Biochemist: A glycine in a target helix, leaving room for a neighbour's side chain, marks this site. The target is YukD, from the WXG100 secretion system of Pseudobutyrivibrio, and the binder is a nanobody, both numbered sequentially.

Target: MNEKVVMIFHLGEKSVDIEAPLDITANEFVLGINTGFNLGLDLNNPDENFLRAENPVALVKGEKTLAELGLRNGTSIFAPQR

Starting nanobody: DVQLVESGGGLVNPGGSLRLSCAASGRTSGILAMGWFRQAPGKEREFVVAIEPGGKIIDAVSLEGRFTISRDNAKNTVYLQINSLRPEDTAVYYCASIVRLSRSERIPFAFSFYWGQGTLVTVSS

The two are predicted to dock like this:
């Protein structure tokens, strides 16, 4: 069973509701967001290969799943500062 | 749902080349990107490269031009050409697909990942 959650992706002053399954890894989620919003992140660059979360505060990077990071309905997601 | 089938792995000499294939079937109209990850023995799975239906390439590992991805939209198939193979390229190569799920005004973006079962590439001295 793939539980899915609705999160809020923040792009500057705009925000967009997104839905993703909790059983994917942080790295997979980052690739999906990068691709879906055409962010242009360099996934080989450790300064760019992550997202930031609030509610809870978390670094979205690595092989933990979104569930393991505690992401949930209403979590806010932010791109790295560039 | 999307199903992915890899092929083309095998044993190759250093300096050689291999071409991996990944064919997608099922709900392929939602595919946002297809690409490759690899996992060497004792290491974490790492992203290699992906390509979008329009041809845009997303590189995540410095490959020094040795890895070239291409796609055949008519066959829903992507290919990974690996040249100048080195022993450190030995890994299981996994095809992956990012698939956009249905869009609504309430949730304008939803997606999931689908994985193949992997194909082993062994580079022996």
């Amino acid at each position: 069973m793939n539980e899915k959650v609705v999160m809020i992706f923040h792009l500057g002053e705009k925000s967009v509701d997104i839905e993703a399954p909790l059983d994917i890894t942080a790295n997979e989620f980052v690739l999906g967001i990068n691709t879906g919003f055409n962010l242009g992140l360099d996934l080989n660059n450790p300064d760019e290969n992550f997202l930031r979360a609030e509610n809870p505060v978390a670094l979205v990077k690595g092989e933990k799943t979104l569930a393991e990071l505690g992401l949930r309905n209403g979590t806010s997601i932010f791109a790295p500062q560039r | 749902d999307v199903q992915l089938v890899e092929s083309g792995g095998g044993l190759v000499n250093p300096g050689g080349s291999l071409r991996l294939s990944c064919a997608a079937s099922g709900r392929t109209s939602g595919i946002l990107a297809m690409g490759w990850f690899r996992q060497a023995p004792g290491k974490e799975r790492e992203f290699v490269v992906a390509i979008e239906p329009g041809g845009k390439i997303i590189d995540a590992v410095s490959l020094e031009g040795r890895f070239t991805i291409s796609r055949d939209n008519a066959k829903n198939t992507v290919y990974l050409q690996i040249n100048s193979l080195r022993p450190e390229d030995t890994a299981v190569y996994y095809c992956a697909s990012i698939v956009r799920l249905s869009r609504s005004e309430r949730i304008p973006f939803a997606f999931s990942f689908y994985w193949g079962q992997g194909t082993l590439v062994t580079v022996s001295s």

Structural biologist: That is the target's Gly32, covered by Ile98 and Phe111 of the nanobody's CDR3, which also pairs with a target strand at Glu19. All structures and binding outcomes here are computed, not measured. Each candidate changes the nanobody and is compared with the reference, the best design so far.

Biochemist: How does A33G affect the bound state?

Structural biologist: It is predicted to be destabilised. Ala33 in CDR1 only grazes the target's Thr35, yet glycine leaves no reliable pose. Perhaps the methyl group helps the loop hold its shape.

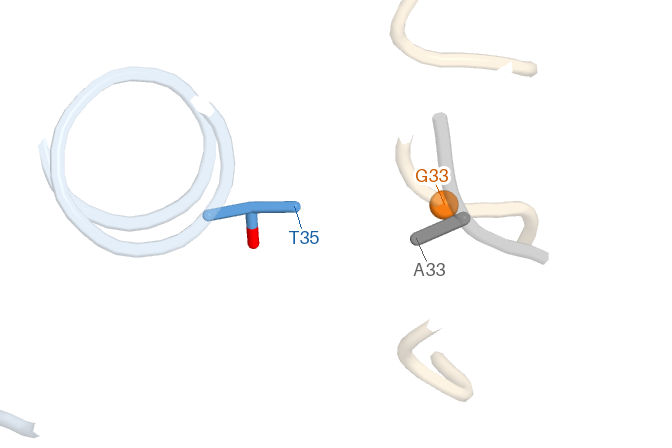
A33G near the target's Thr35, with the old side chain gray, the new orange and target residues blue. Here and below, any dashes link polar atoms that lie close in one sampled model; only those that persist from model to model count as bonds in the text.

Biochemist: With D59P/F113Y, is the complex more or less stable?

Structural biologist: More stable, by prediction, so this becomes the reference. In CDR3, Tyr113 trades phenylalanine's contact with target Leu31 for Ile24, keeps Glu28 and hydrogen-bonds to its backbone. Pro59 in CDR2 gains a backbone hydrogen bond to target Asn44, and framework Arg45 forms a salt bridge with Glu28. Either change could be responsible.

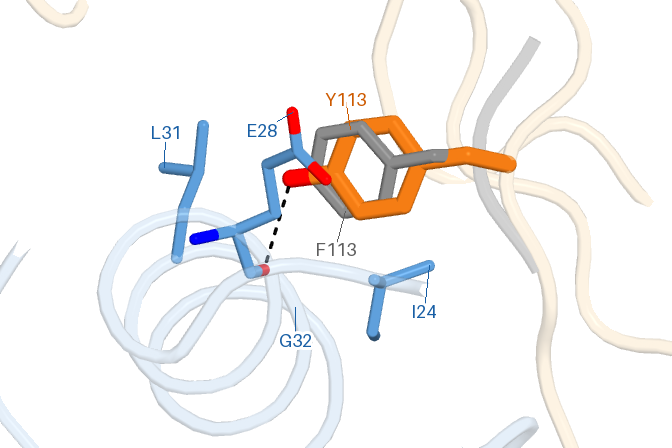
F113Y beside the target's Ile24, Glu28 and Leu31.

Biochemist: Which binds more strongly, A110G/F111L or the reference?

Structural biologist: The reference, in the model. Leu111 keeps the backbone pairing with target Glu19 but loses the ring's contacts with Ala20 and Ile24, while Gly110 hardly reaches Glu19. Thinner packing may outweigh the hydrogen bonds gained elsewhere.

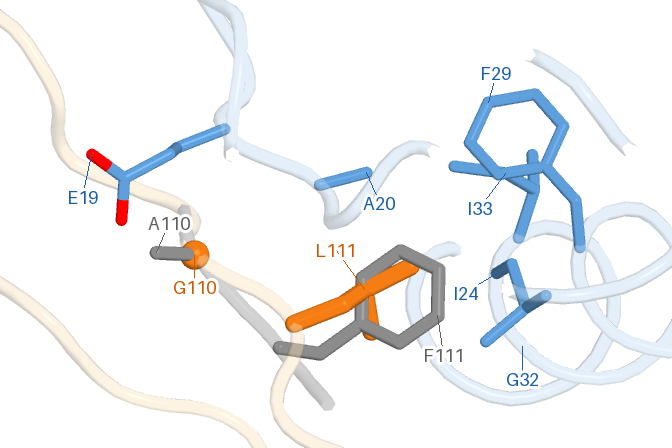
A110G/F111L with the target's Glu19, Ala20 and Ile24.

Biochemist: What does L32I do to the bound state?

Structural biologist: It is predicted to stabilise it, and we keep it. This CDR1 leucine only brushes target Thr35 and Gly36, whereas isoleucine packs against Thr35, probably helped by branching nearer the backbone. The nanobody's Phe109 also gains contact with target Ile33.

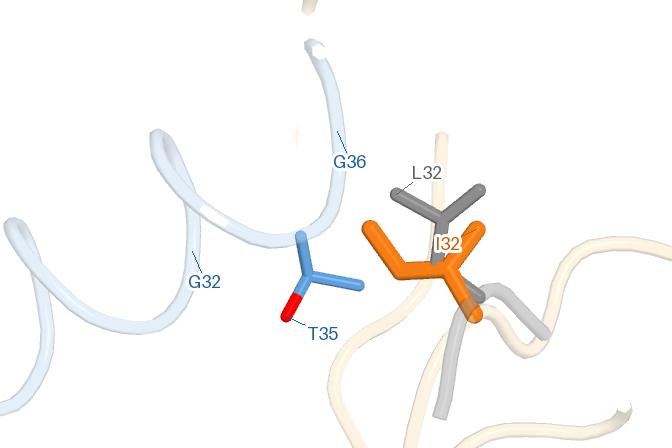
L32I beside the target's Thr35 and Gly36.

Biochemist: Does R106G/P108Q make the complex more or less stable?

Structural biologist: More stable in the prediction, and both CDR3 changes carry forward. Position 106 skims target Asp17 either way. Gln108 still packs on Val16 and now pairs with Asp17's backbone. Unlike proline it has an amide hydrogen to donate, which may outweigh packing lost at Ile18 and Glu19.

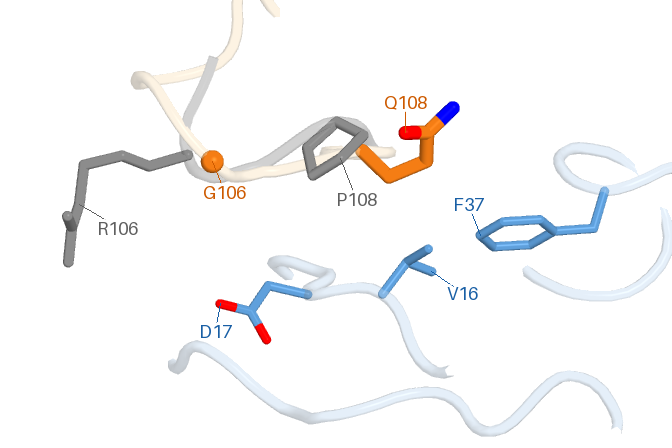
R106G/P108Q along the target's Val16 and Asp17.

Biochemist: How does P59D rank against the reference?

Structural biologist: They look equivalent in predicted binding, so proline stays. Both make the backbone hydrogen bond to target Asn44, suggesting that the earlier gain owes more to Tyr113.

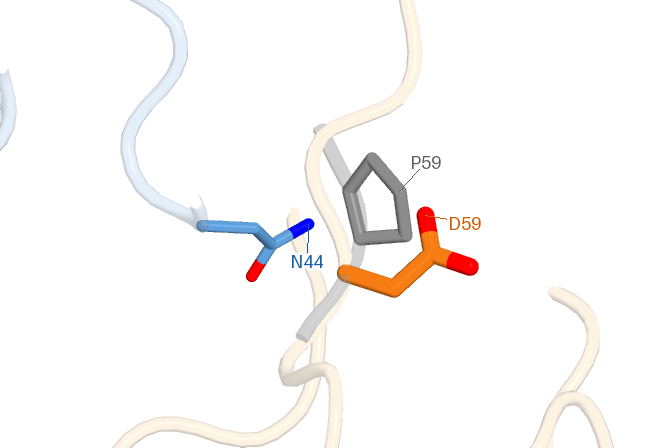
P59D beside the target's Asn44.

Biochemist: What is the impact of I32H/E52D?

Structural biologist: The modelled bound state is destabilised. His32 adds hydrogen bonds to target Thr35, but in CDR2 the shorter Asp52 loses glutamate's packing there and only grazes Asn38. Nanobody contacts with Leu31, Gly32 and Asn44 also slip, so the new bonds apparently fail to compensate.

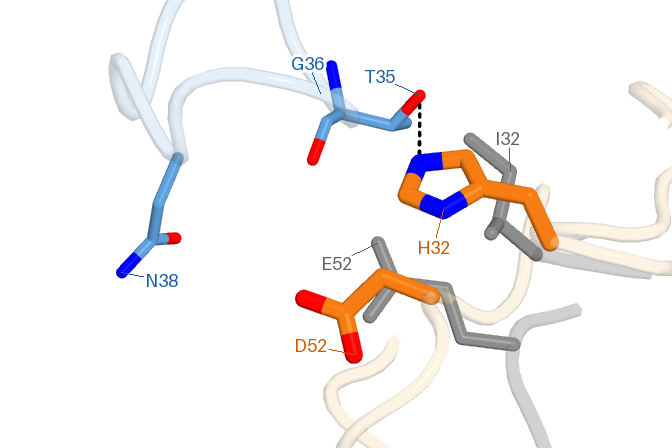
I32H/E52D near the target's Thr35 and Asn38.

Biochemist: Is the complex more or less stable with S112A/Y113H?

Structural biologist: Much less stable, by prediction, with no dependable pose. Ser112 scarcely meets target Pro21, so I suspect the loss of Tyr113's packing and hydrogen bond, though the two changes aren't separated.

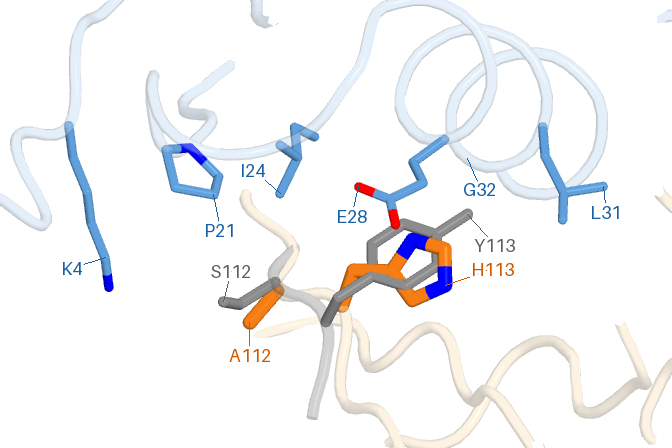
S112A/Y113H near the target's Pro21, Ile24 and Glu28.

Biochemist: Which is stronger, A110K/Y113M or the reference?

Structural biologist: The reference is expected to bind more strongly. Lys110 packs on target Glu19, which alanine only brushes, but Met113 loses Ile24 and the hydrogen bond to Glu28. The nanobody's Phe111 also loses target Ile33.

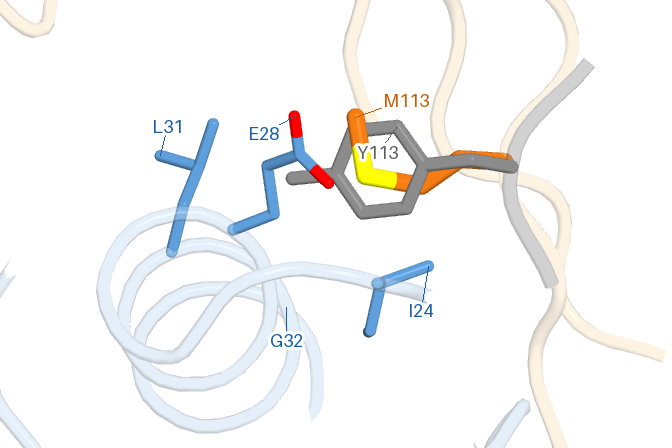
Y113M beside the target's Ile24 and Glu28.

Biochemist: How does K56S/Y113K affect the bound state?

Structural biologist: It is sharply destabilised in the model, with no settled pose. Lys56 in CDR2 is only marginally touching target Asn38. Lysine at 113 might seem to suit Glu28, but tyrosine bonds to that residue's backbone and packs against Ile24, jobs a flexible, charged chain probably does poorly.

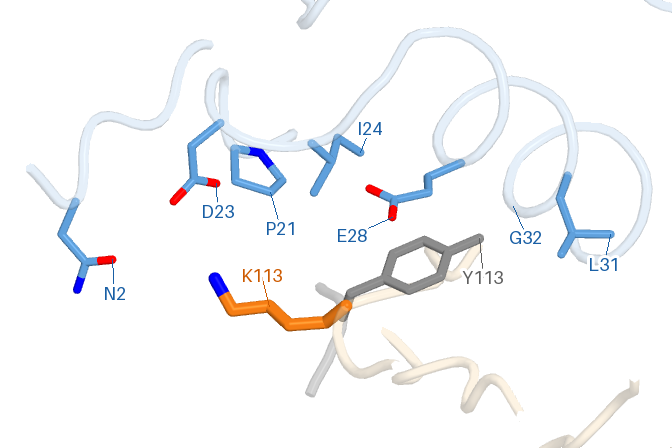
Y113K near the target's Ile24 and Glu28.

Biochemist: And F111T: more stable or less?

Structural biologist: The predicted complex is far less stable, and its pose uncertain. Phe111 spans target Ala20, Ile24, Phe29, Gly32 and Ile33. Threonine is presumably too small and polar to fill that hydrophobic pocket.

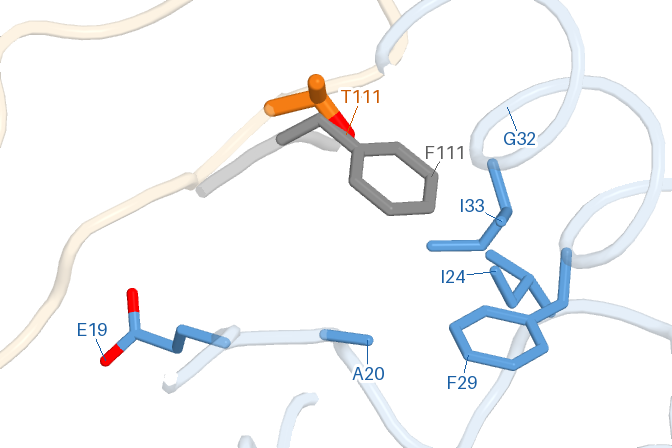
F111T among the target's Ala20, Ile24, Phe29, Gly32 and Ile33.

Biochemist: Where does I32S rank?

Structural biologist: Far below the reference in predicted binding. Serine scarcely reaches target Thr35, where isoleucine packs. Lost nonpolar bulk is a plausible cause, though one contact hardly explains so large a drop.

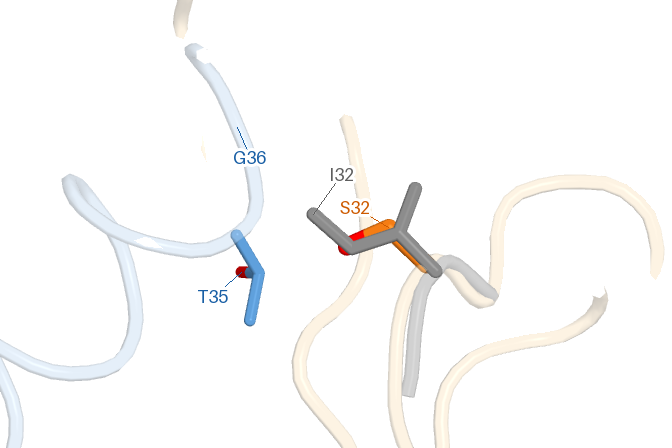
I32S beside the target's Thr35 and Gly36.

Biochemist: What does R100A/Y113M do to the bound state?

Structural biologist: It is predicted to destabilise it greatly. Met113 packs on target Ile24 and Glu28 but lacks the hydrogen bond. Ala100 in CDR3 gives up arginine's faint contact with Gly36, and the nanobody's Phe109 loses Ile33. These modest losses don't fully account for the outcome.

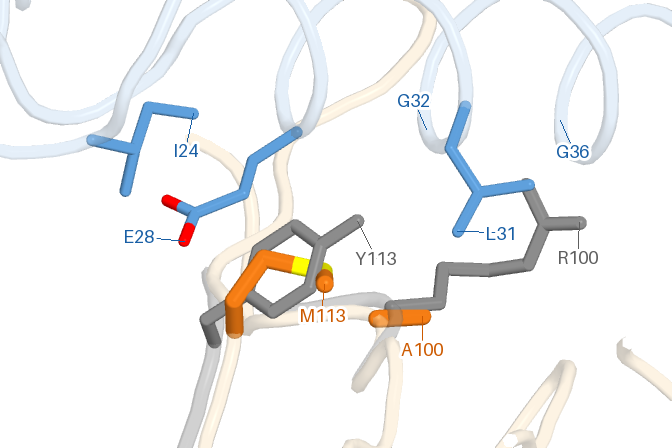
R100A/Y113M with the target's Ile24, Glu28 and Gly36.

Biochemist: Would I32V/F111Q give a more or less stable complex?

Structural biologist: Much less stable, the model says, and no convincing pose emerges. Valine shortens the side chain facing target Thr35, while glutamine puts a polar amide where Phe111 fills the pocket. Given the threonine result, I suspect glutamine most.

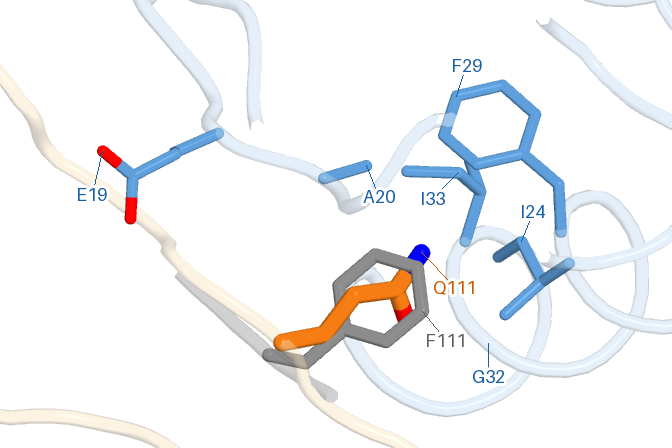
F111Q among the target's Ile24, Phe29, Gly32 and Ile33.

Biochemist: Rank Q108Y/Y113F against the reference.

Structural biologist: The reference has the stronger predicted binding. Tyr108 keeps the pairing with target Asp17 and adds packing on the target's Phe37. Phe113, however, swaps Ile24 for Leu31 and loses the Glu28 hydrogen bond, again suggesting that the hydroxyl matters.

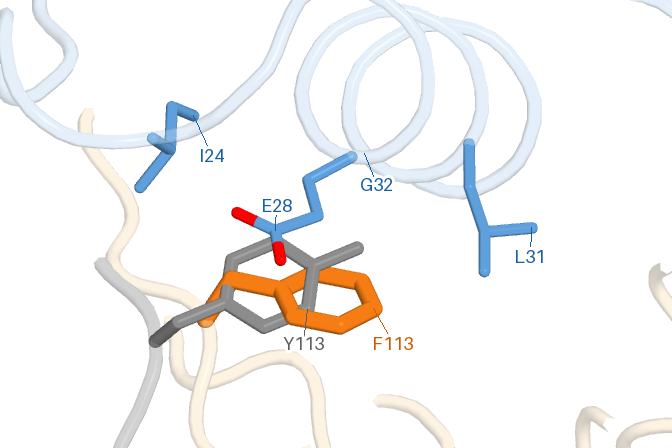
Y113F beside the target's Ile24, Glu28 and Leu31.

Biochemist: What is the impact of E52K/S112T?

Structural biologist: The computed bound state is stabilised, making this the reference. Lys52 keeps the packing on target Thr35 and adds hydrogen bonds to its backbone and to Asn38, as a long donor side chain can. Nanobody Ser62 takes over a bond to Asn44 from Pro59. Thr112, like serine, only grazes Pro21, so lysine is the likelier contributor.

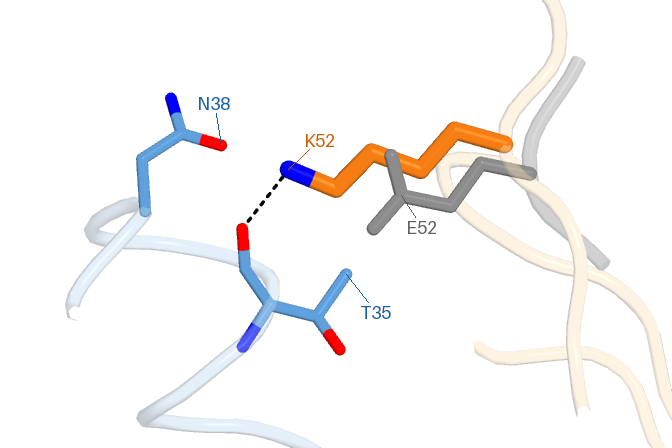
E52K beside the target's Thr35 and Asn38.

Biochemist: With I98R/Y113V, is the complex more or less stable?

Structural biologist: Far less stable in the prediction, without a trustworthy pose. Arginine brings bulk and charge where Ile98 lies against target Leu31 and Gly32, and valine lacks Tyr113's reach and hydroxyl. Either could be costly.

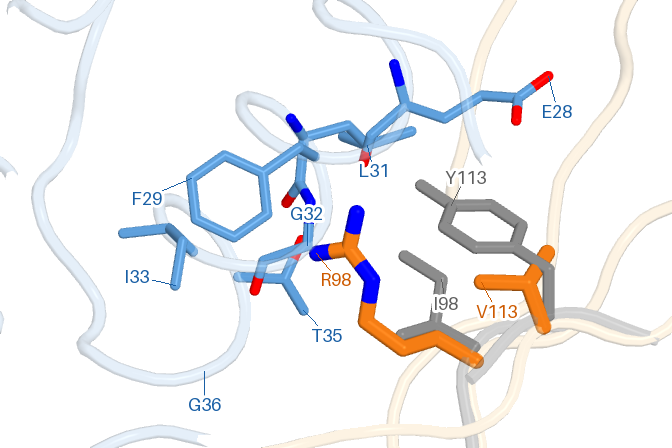
I98R/Y113V laid onto the earlier design's pose, near the target's Glu28, Leu31 and Gly32.

Biochemist: Which design comes out best overall?

Structural biologist: The one carrying L32I/E52K/D59P/R106G/P108Q/S112T/F113Y. It is predicted to bind far better than the start, with a confidently modelled interface.

Its sequence is: DVQLVESGGGLVNPGGSLRLSCAASGRTSGIIAMGWFRQAPGKEREFVVAIKPGGKIIPAVSLEGRFTISRDNAKNTVYLQINSLRPEDTAVYYCASIVRLSRSEGIQFAFTYYWGQGTLVTVSS

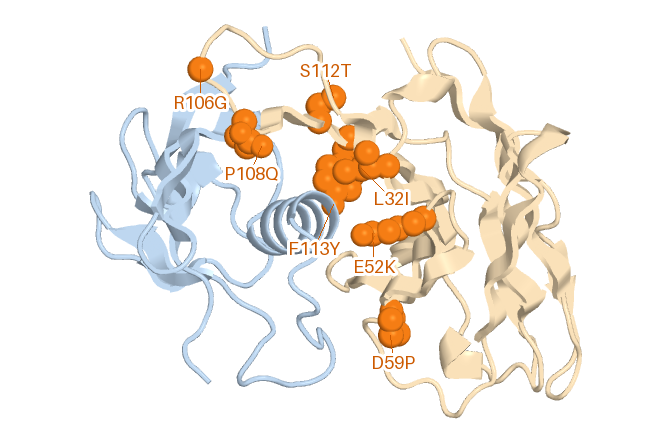
The final complex, with the target pale blue, the binder pale orange and side chains that differ from the start as orange spheres.

Biochemist: So what does this target want from a binder?

Structural biologist: The predictions favor a CDR3 that pairs with the target's strand, through Gln108 at Asp17 and Phe109 and Phe111 at Glu19. They favor a large hydrophobic ring at 111 for the pocket by Gly32, with Ile98 alongside, and tyrosine at 113 to pack on Ile24 and bond to Glu28's backbone. Around target Thr35, they favor isoleucine at binder position 32 and a long donor such as lysine at 52. The framework adds Arg45's salt bridge to Glu28 and backbone bonds to Asn44, while binder position 59 accepts proline or aspartate.

They argue against glycine at binder position 33, serine at 32 and small or polar residues at 111. Every candidate that replaces Tyr113 also fares worse, though each carries a second change.